The target is a pyocin knob domain-containing protein from Phocaeicola sartorii, possibly just one domain of it. Its binding site spans a set of largely hydrophobic strands and the loops around them.

Target sequence: MNNLKLYPFMFREVINDDTDLNSVTKNGIYQLIGASGNNTPIRWGILLVFGYGGYLFQILSNVSTDIVVVKLRTGNEIGFSDWKTVSLT

The starting minibinder has 93 residues and meets this site with three helices and a strand near its C-terminus.

Starting sequence: GKKVITLTKVVAPEEADKEMEKLEKEAAEAEMKLMKDVVKLEKKGDTSEKKLSKVLKKNAKVVVIMMQMLTVMAAKASGDKKPVKVTKTFVFN

Backbone model:
Amino acid sequence: MNNLKLYPFMFREVINDDTDLNSVTKNGIYQLIGASGNNTPIRWGILLVFGYGGYLFQILSNVSTDIVVVKLRTGNEIGFSDWKTVSLT
Amino acid sequence: GKKVITLTKVVAPEEADKEMEKLEKEAAEAEMKLMKDVVKLEKKGDTSEKKLSKVLKKNAKVVVIMMQMLTVMAAKASGDKKPVKVTKTFVFN
């Protein structure tokens, strides 16, 4: 019996290299530590990825400032939209 | 007026695994609600930046939980026997 537990909203990994965020499609939470890849408008922070029925959603937020910046985008198996900045003020 | 939410989280290193498990449950619930709200917009063909921002503001708990998870991970990584305190301020219109 294969008892593999998958936690779709758990910490997945650290992104600290030139990984393109378009390639980050597994549901979960990722920490960005000096991320340098394409489609990475916030290099230090946290990324949430989740999906439903072929629809993907990425939420990206900084962690290193007093002012919180949140960006989001949507996508599917073909690709993601441009990043959109959420106004929290 | 503006609404201000200030979040302070203190996590002792020895409580980190237990706190992370709690946060994972809360995240799953909050993310499911956010997903349902986004799917509603997608089905209406109305996934503009303005509409998505409004949905995220309604579901801001997801961002709060993400920040709390970072606090727990920092406590685990530090090896520090002292609690880690993180304060984040969110301002809503």

All structures and outcomes described here are computed predictions, not experimental measurements. Each design edits the binder and is compared with the parent sequence, the best one up to that point.

## Design 1: helices 1 and 3

What happens with E42Y, M66D and M67F together, when E42 rests on target Y55, M66 covers target I46 and L48, and M67 grazes target I46?

The modelled interaction gets weaker, and the binder cannot be placed reliably. Putting a charged aspartate against hydrophobic residues is a plausible cause, but the edits are not separated here.

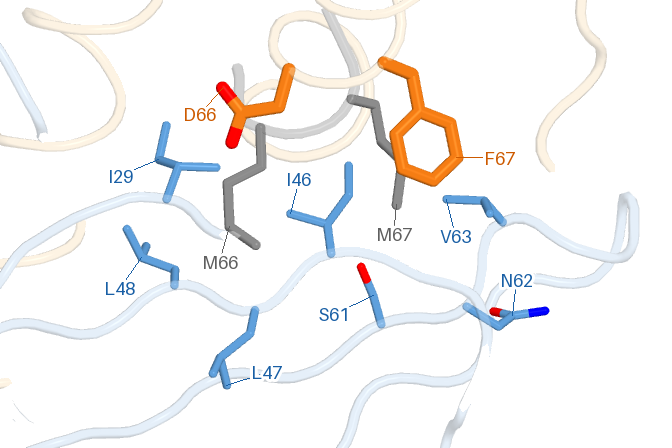
M66D and M67F near target I46, L48 and S61, with old side chains gray, new ones orange and target residues blue. Each close-up shows one of several predicted models, with close polar atoms joined by dashes; the discussion ignores those that don't recur across predictions.

## Design 2: position 66

How does M66Y fare on that patch of target I46 and L48?

Predicted affinity stays about level, so the parent sequence stands. The tyrosine lies against target I29 and L48, while the binder shifts and helix 1 rearranges its contacts. The patch seems to tolerate an aromatic ring without rewarding it.

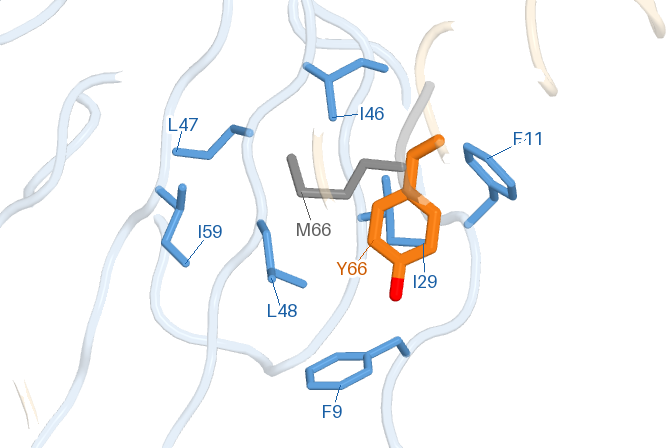
M66Y beside target I29, I46 and L48.

## Design 3: position 90

In strand 2, F90 leans on target V68. What does F90L do?

It comes out ahead in the prediction and is carried forward. Leucine still meets target V68, while binder S53, L56 and M73 gain target S87, L88 and Q31, respectively, and helix 1 gives up some contact. The smaller side chain may let the neighboring segments settle closer.

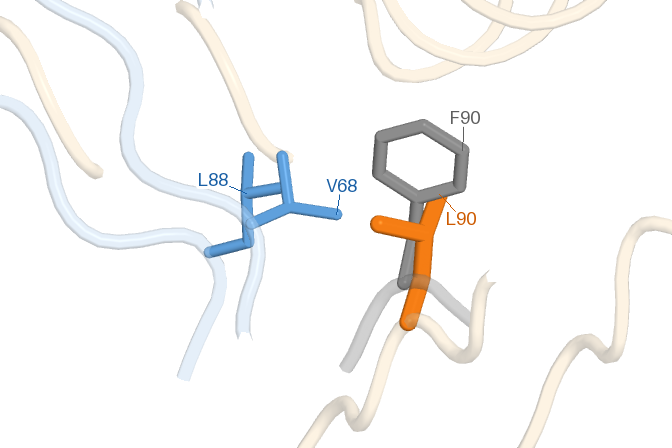
F90L beside target V68 and L88.

## Design 4: position 70

L70 in helix 3 now sits against target V63. What follows from the polar edit L70Q?

Predicted affinity rises, and Q70 joins the parent sequence. Glutamine touches the same valine, so the contacts do not explain the gain. Its amide may suit this loop edge better than a purely hydrophobic group.

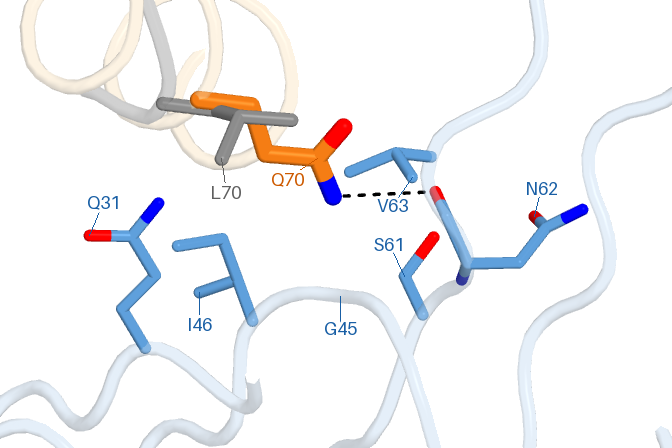
L70Q near target I46, N62 and V63.

## Design 5: position 52

What is the effect of L52F in helix 2, where leucine nestles against target L72 and K84?

This edit is predicted to diminish binding and is dropped. Phenylalanine keeps those partners, but helix 1 loses target F9, and binder K57 loses its hydrogen bond to the backbone of target T89. The bulkier ring may nudge the whole binder out of place.

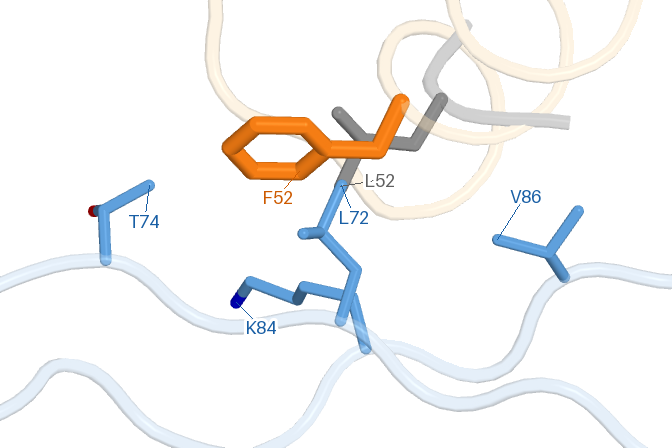
L52F among target L72, T74 and K84.

## Design 6: helices 1 and 2

Binder M20 touches target R12, and binder V38 touches target F57. Binder E49 lies along target K84 and T85, hydrogen bonding to the latter's backbone. What do M20L, V38L and E49L do together?

The design falls far behind in the prediction, with no dependable placement. Leucine cannot make the glutamate's side-chain hydrogen bond, which may contribute, though any of the edits could matter.

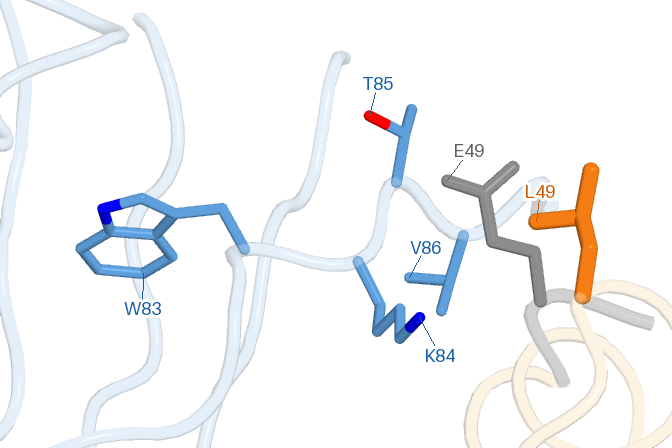
E49L, overlaid on the parent's pose, near target K84 and T85.

## Design 7: position 53

S53 in helix 2 contacts target V86 and S87 and hydrogen bonds to the S87 backbone. How does S53L compare?

Predicted affinity falls sharply, so serine stays. Leucine retains only target V86, and nearby binder E49 loses its hold on target T85. A small polar side chain probably allows a close approach that leucine obstructs.

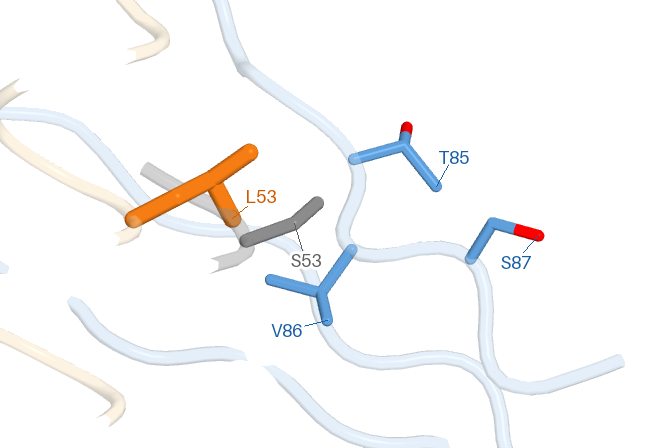
S53L beside target T85, V86 and S87.

## Design 8: helices 1 and 3

What comes of D17I, M20D and Q70I, given that D17 has no lasting target contact, M20 meets target R12 and Q70 meets target V63?

The modelled interaction gets much weaker, and no trustworthy pose emerges. Losing glutamine could play a part, consistent with its advantage over leucine, but its share cannot be isolated.

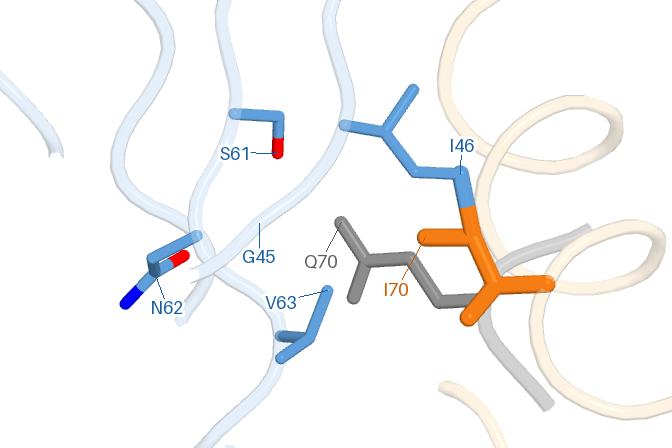
Q70I near target I46, N62 and V63.

## Design 9: position 24

E24 in helix 1 rests on target M10 and forms a salt bridge with target R12. What does the charge reversal E24R bring?

It comes out behind in the prediction. Arginine touches target F9 instead, and binder M20 picks up target F11. Replacing attraction to target R12 with repulsion is a likely cost, as is leaving target M10.

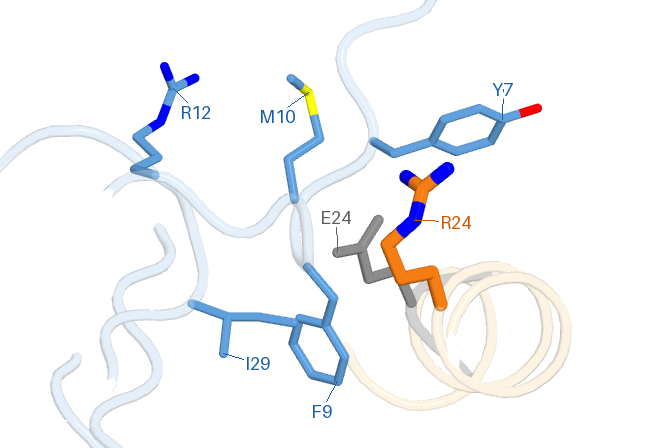
E24R near target F9, M10 and R12.

## Design 10: position 20

One helical turn away, M20 lies against target R12. What happens with M20W?

Predicted affinity falls, and methionine is retained. Tryptophan contacts target I29 instead, while distant binder E49 loses its packing against target T85. Accommodating the large ring may disturb the fit elsewhere.

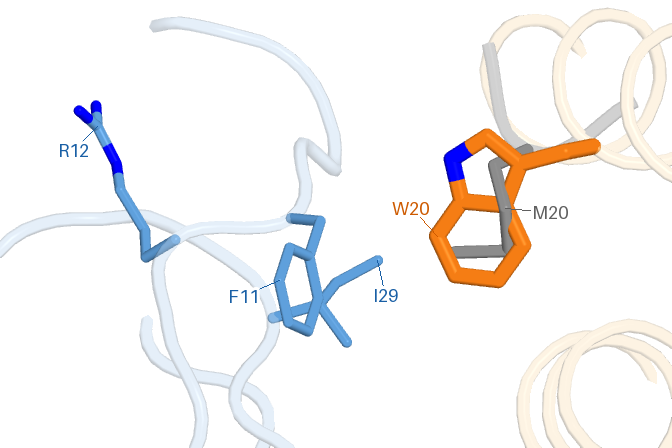
M20W near target F11, R12 and I29.

## Design 11: position 28

A28 in helix 1 has no persistent partner on the target. How does A28G fare?

The modelled interaction gets weaker, so alanine stays. Glycine just brushes target Y7. Binder E31, E49 and L56 lose packing contacts, although binder F92 gains target L88. Glycine's flexibility may loosen the helix in this pose.

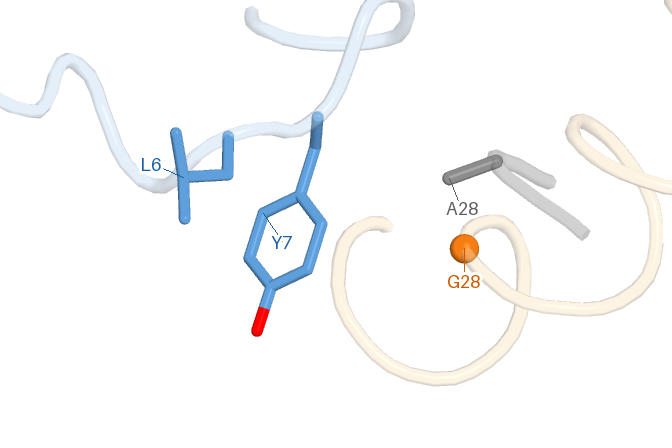
A28G near target L6 and Y7.

## Design 12: position 49

What does E49S do alone, replacing the glutamate that lies along target K84 and T85 and bonds to the T85 backbone?

It is predicted to diminish binding and is set aside. Serine only skims those residues. Although polar, it appears too short to reach the backbone as glutamate does.

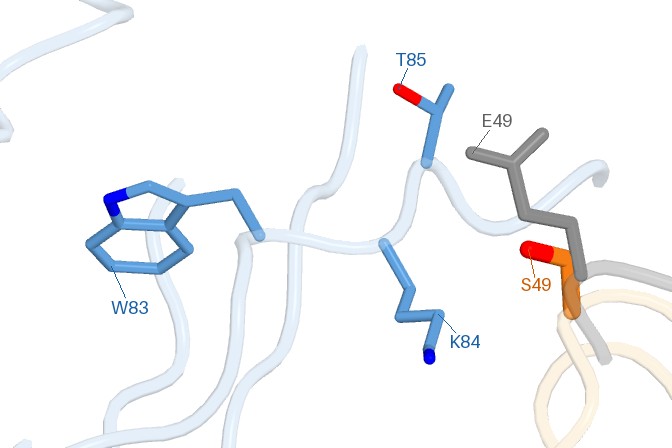
E49S beside target K84 and T85.

## Design 13: helices 1 and 2

Binder E31 contacts target F9 and F50, binder K43 grazes target Y55, and binder L52 sits against target L72 and K84. Where do E31K, K43R and L52D lead?

Predicted affinity drops steeply, and the binder's position becomes uncertain. An aspartate beside target L72 and the reversed charge at binder position 31 are both plausible causes, neither tested alone.

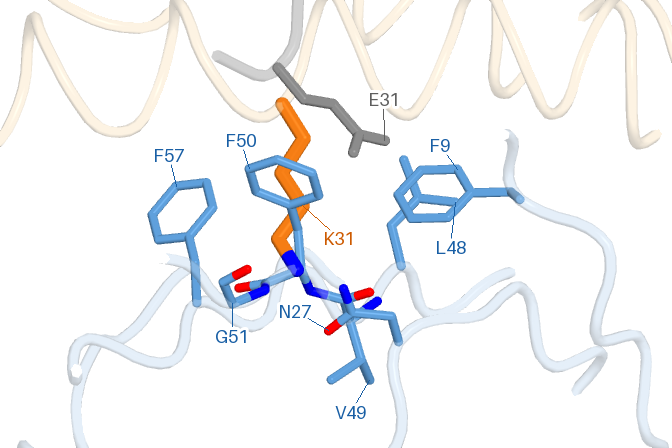
E31K, overlaid on the parent's pose, near target F9, N27 and F50.

## Design 14: helices 1 and 3, strand 2

What about L34I, M73F and V91T? Beforehand, L34 lightly touches target I59, M73 rests on target Q31 and I46, and V91 skims target L88 and T89.

The combination is predicted to boost binding, and all three edits enter the parent sequence. F73 keeps methionine's partners and adds target I29, I34 still only grazes target I59, and T91 has no stable contact. Some packing against target F9 and T89 is lost. Broader coverage by the aromatic ring could explain the gain, but no single edit can be credited.

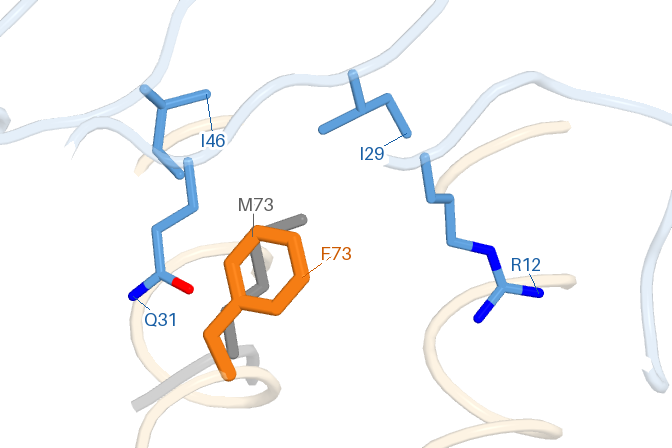
M73F beside target I29, Q31 and I46.

## Design 15: position 32

M32 in helix 1 makes no sustained contact with the target. What results from M32P?

The design comes out ahead in the prediction and becomes the parent sequence. Proline has no steady contact either, but the binder shifts. Its M20 and A27 gain target F11 and F9, respectively, and its E24 bonds to the target F11 backbone. Contacts with target R12, including the salt bridge, disappear, as does binder S53's bond to the target S87 backbone. Proline tends to kink helices, so it may act by redirecting helix 1.

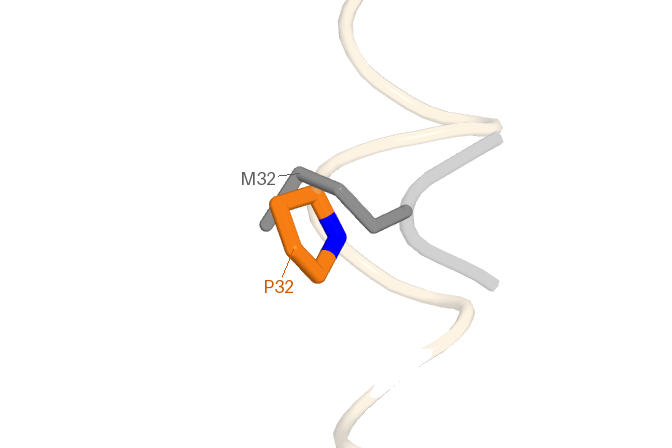
M32P, with no target residue near enough to be drawn.

## Design 16: strand 1, helices 1 and 3

Binder V4 has no regular target contact, E42 touches target Y55 and hydrogen bonds to target T74, and M67 brushes target V68. How do V4T, E42Q and M67Q play out?

Predicted affinity is essentially unchanged, and the edits are not kept. T4 remains without a partner, Q42 bonds to the backbone of target G75, and Q67 bonds to target S61 while resting on target V68. Contacts with target V70 appear, but binder N93 loses its backbone pairing with target S87, so gains and losses may cancel.

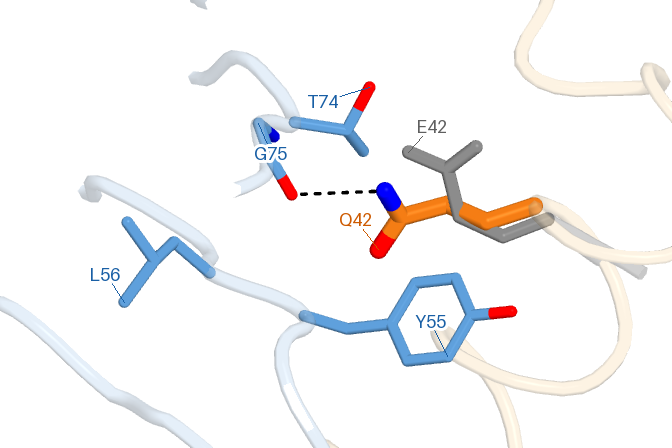
E42Q near target Y55, T74 and G75.

## Design 17: position 28

In the current parent sequence, A28 sits against target F9. What does A28G do in this setting?

The modelled interaction holds about steady, and alanine is retained. Glycine makes only glancing contact with target F9. Unlike in design 11, no contacts are lost elsewhere, suggesting that the cost of glycine depends on the surrounding sequence and pose.

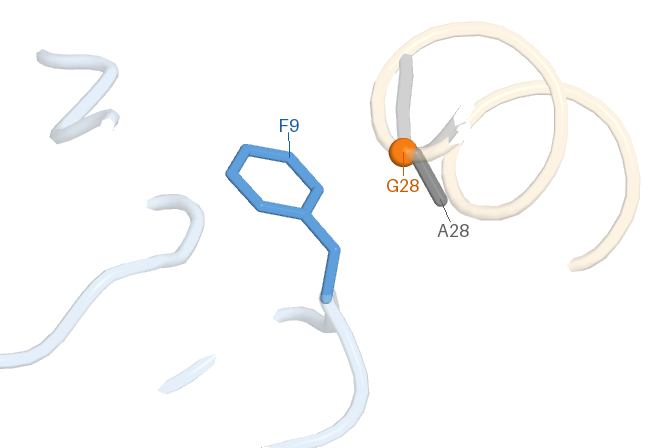
A28G beside target F9.

## What the target asks of a binder

The best overall is design 15, far ahead of the start in the prediction and with a confidently modelled interface. It carries M32P, L34I, L70Q, M73F, F90L and V91T.

Final sequence: GKKVITLTKVVAPEEADKEMEKLEKEAAEAEPKIMKDVVKLEKKGDTSEKKLSKVLKKNAKVVVIMMQMQTVFAAKASGDKKPVKVTKTLTFN

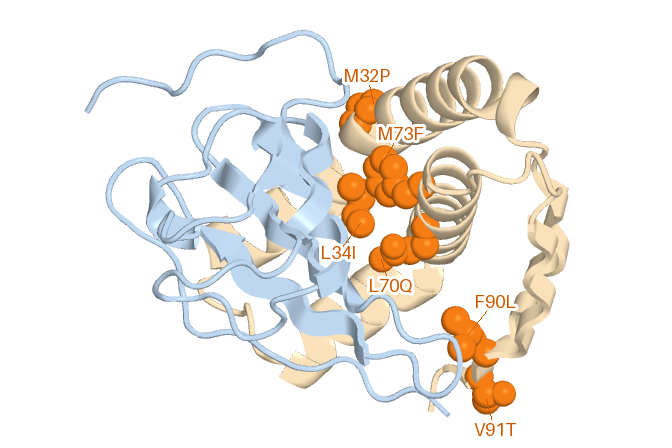
The whole final complex, with the target pale blue, the binder pale orange and side chains that differ from the start as orange spheres.

The predictions favor broad hydrophobic coverage of the target's strands. Binder I34, M35 and V38 cover the aromatic patch around target F50 and F57, while binder M66, M69 and F73 cover target I29, I46 and L48. Larger is not always better: leucine is preferred to phenylalanine at binder positions 52 and 90, and methionine to tryptophan at 20.

Around this core, the predictions favor polar side chains at the target's loops: binder E24 by target M10 and F11, the long E49 by target T85, the small S53 near target S87, and Q70 bonding to the backbone of target N62. Binder T91 and N93 add backbone pairing with target T89 and S87. Proline at binder position 32 is also favored, apparently through its effect on the pose.

The predictions argue against reversing the charge at binder position 24, shortening 49 or putting a bulky hydrophobic residue at 53. Aspartate at 52 or 66 also looks unfavorable, though that evidence comes only from combined edits.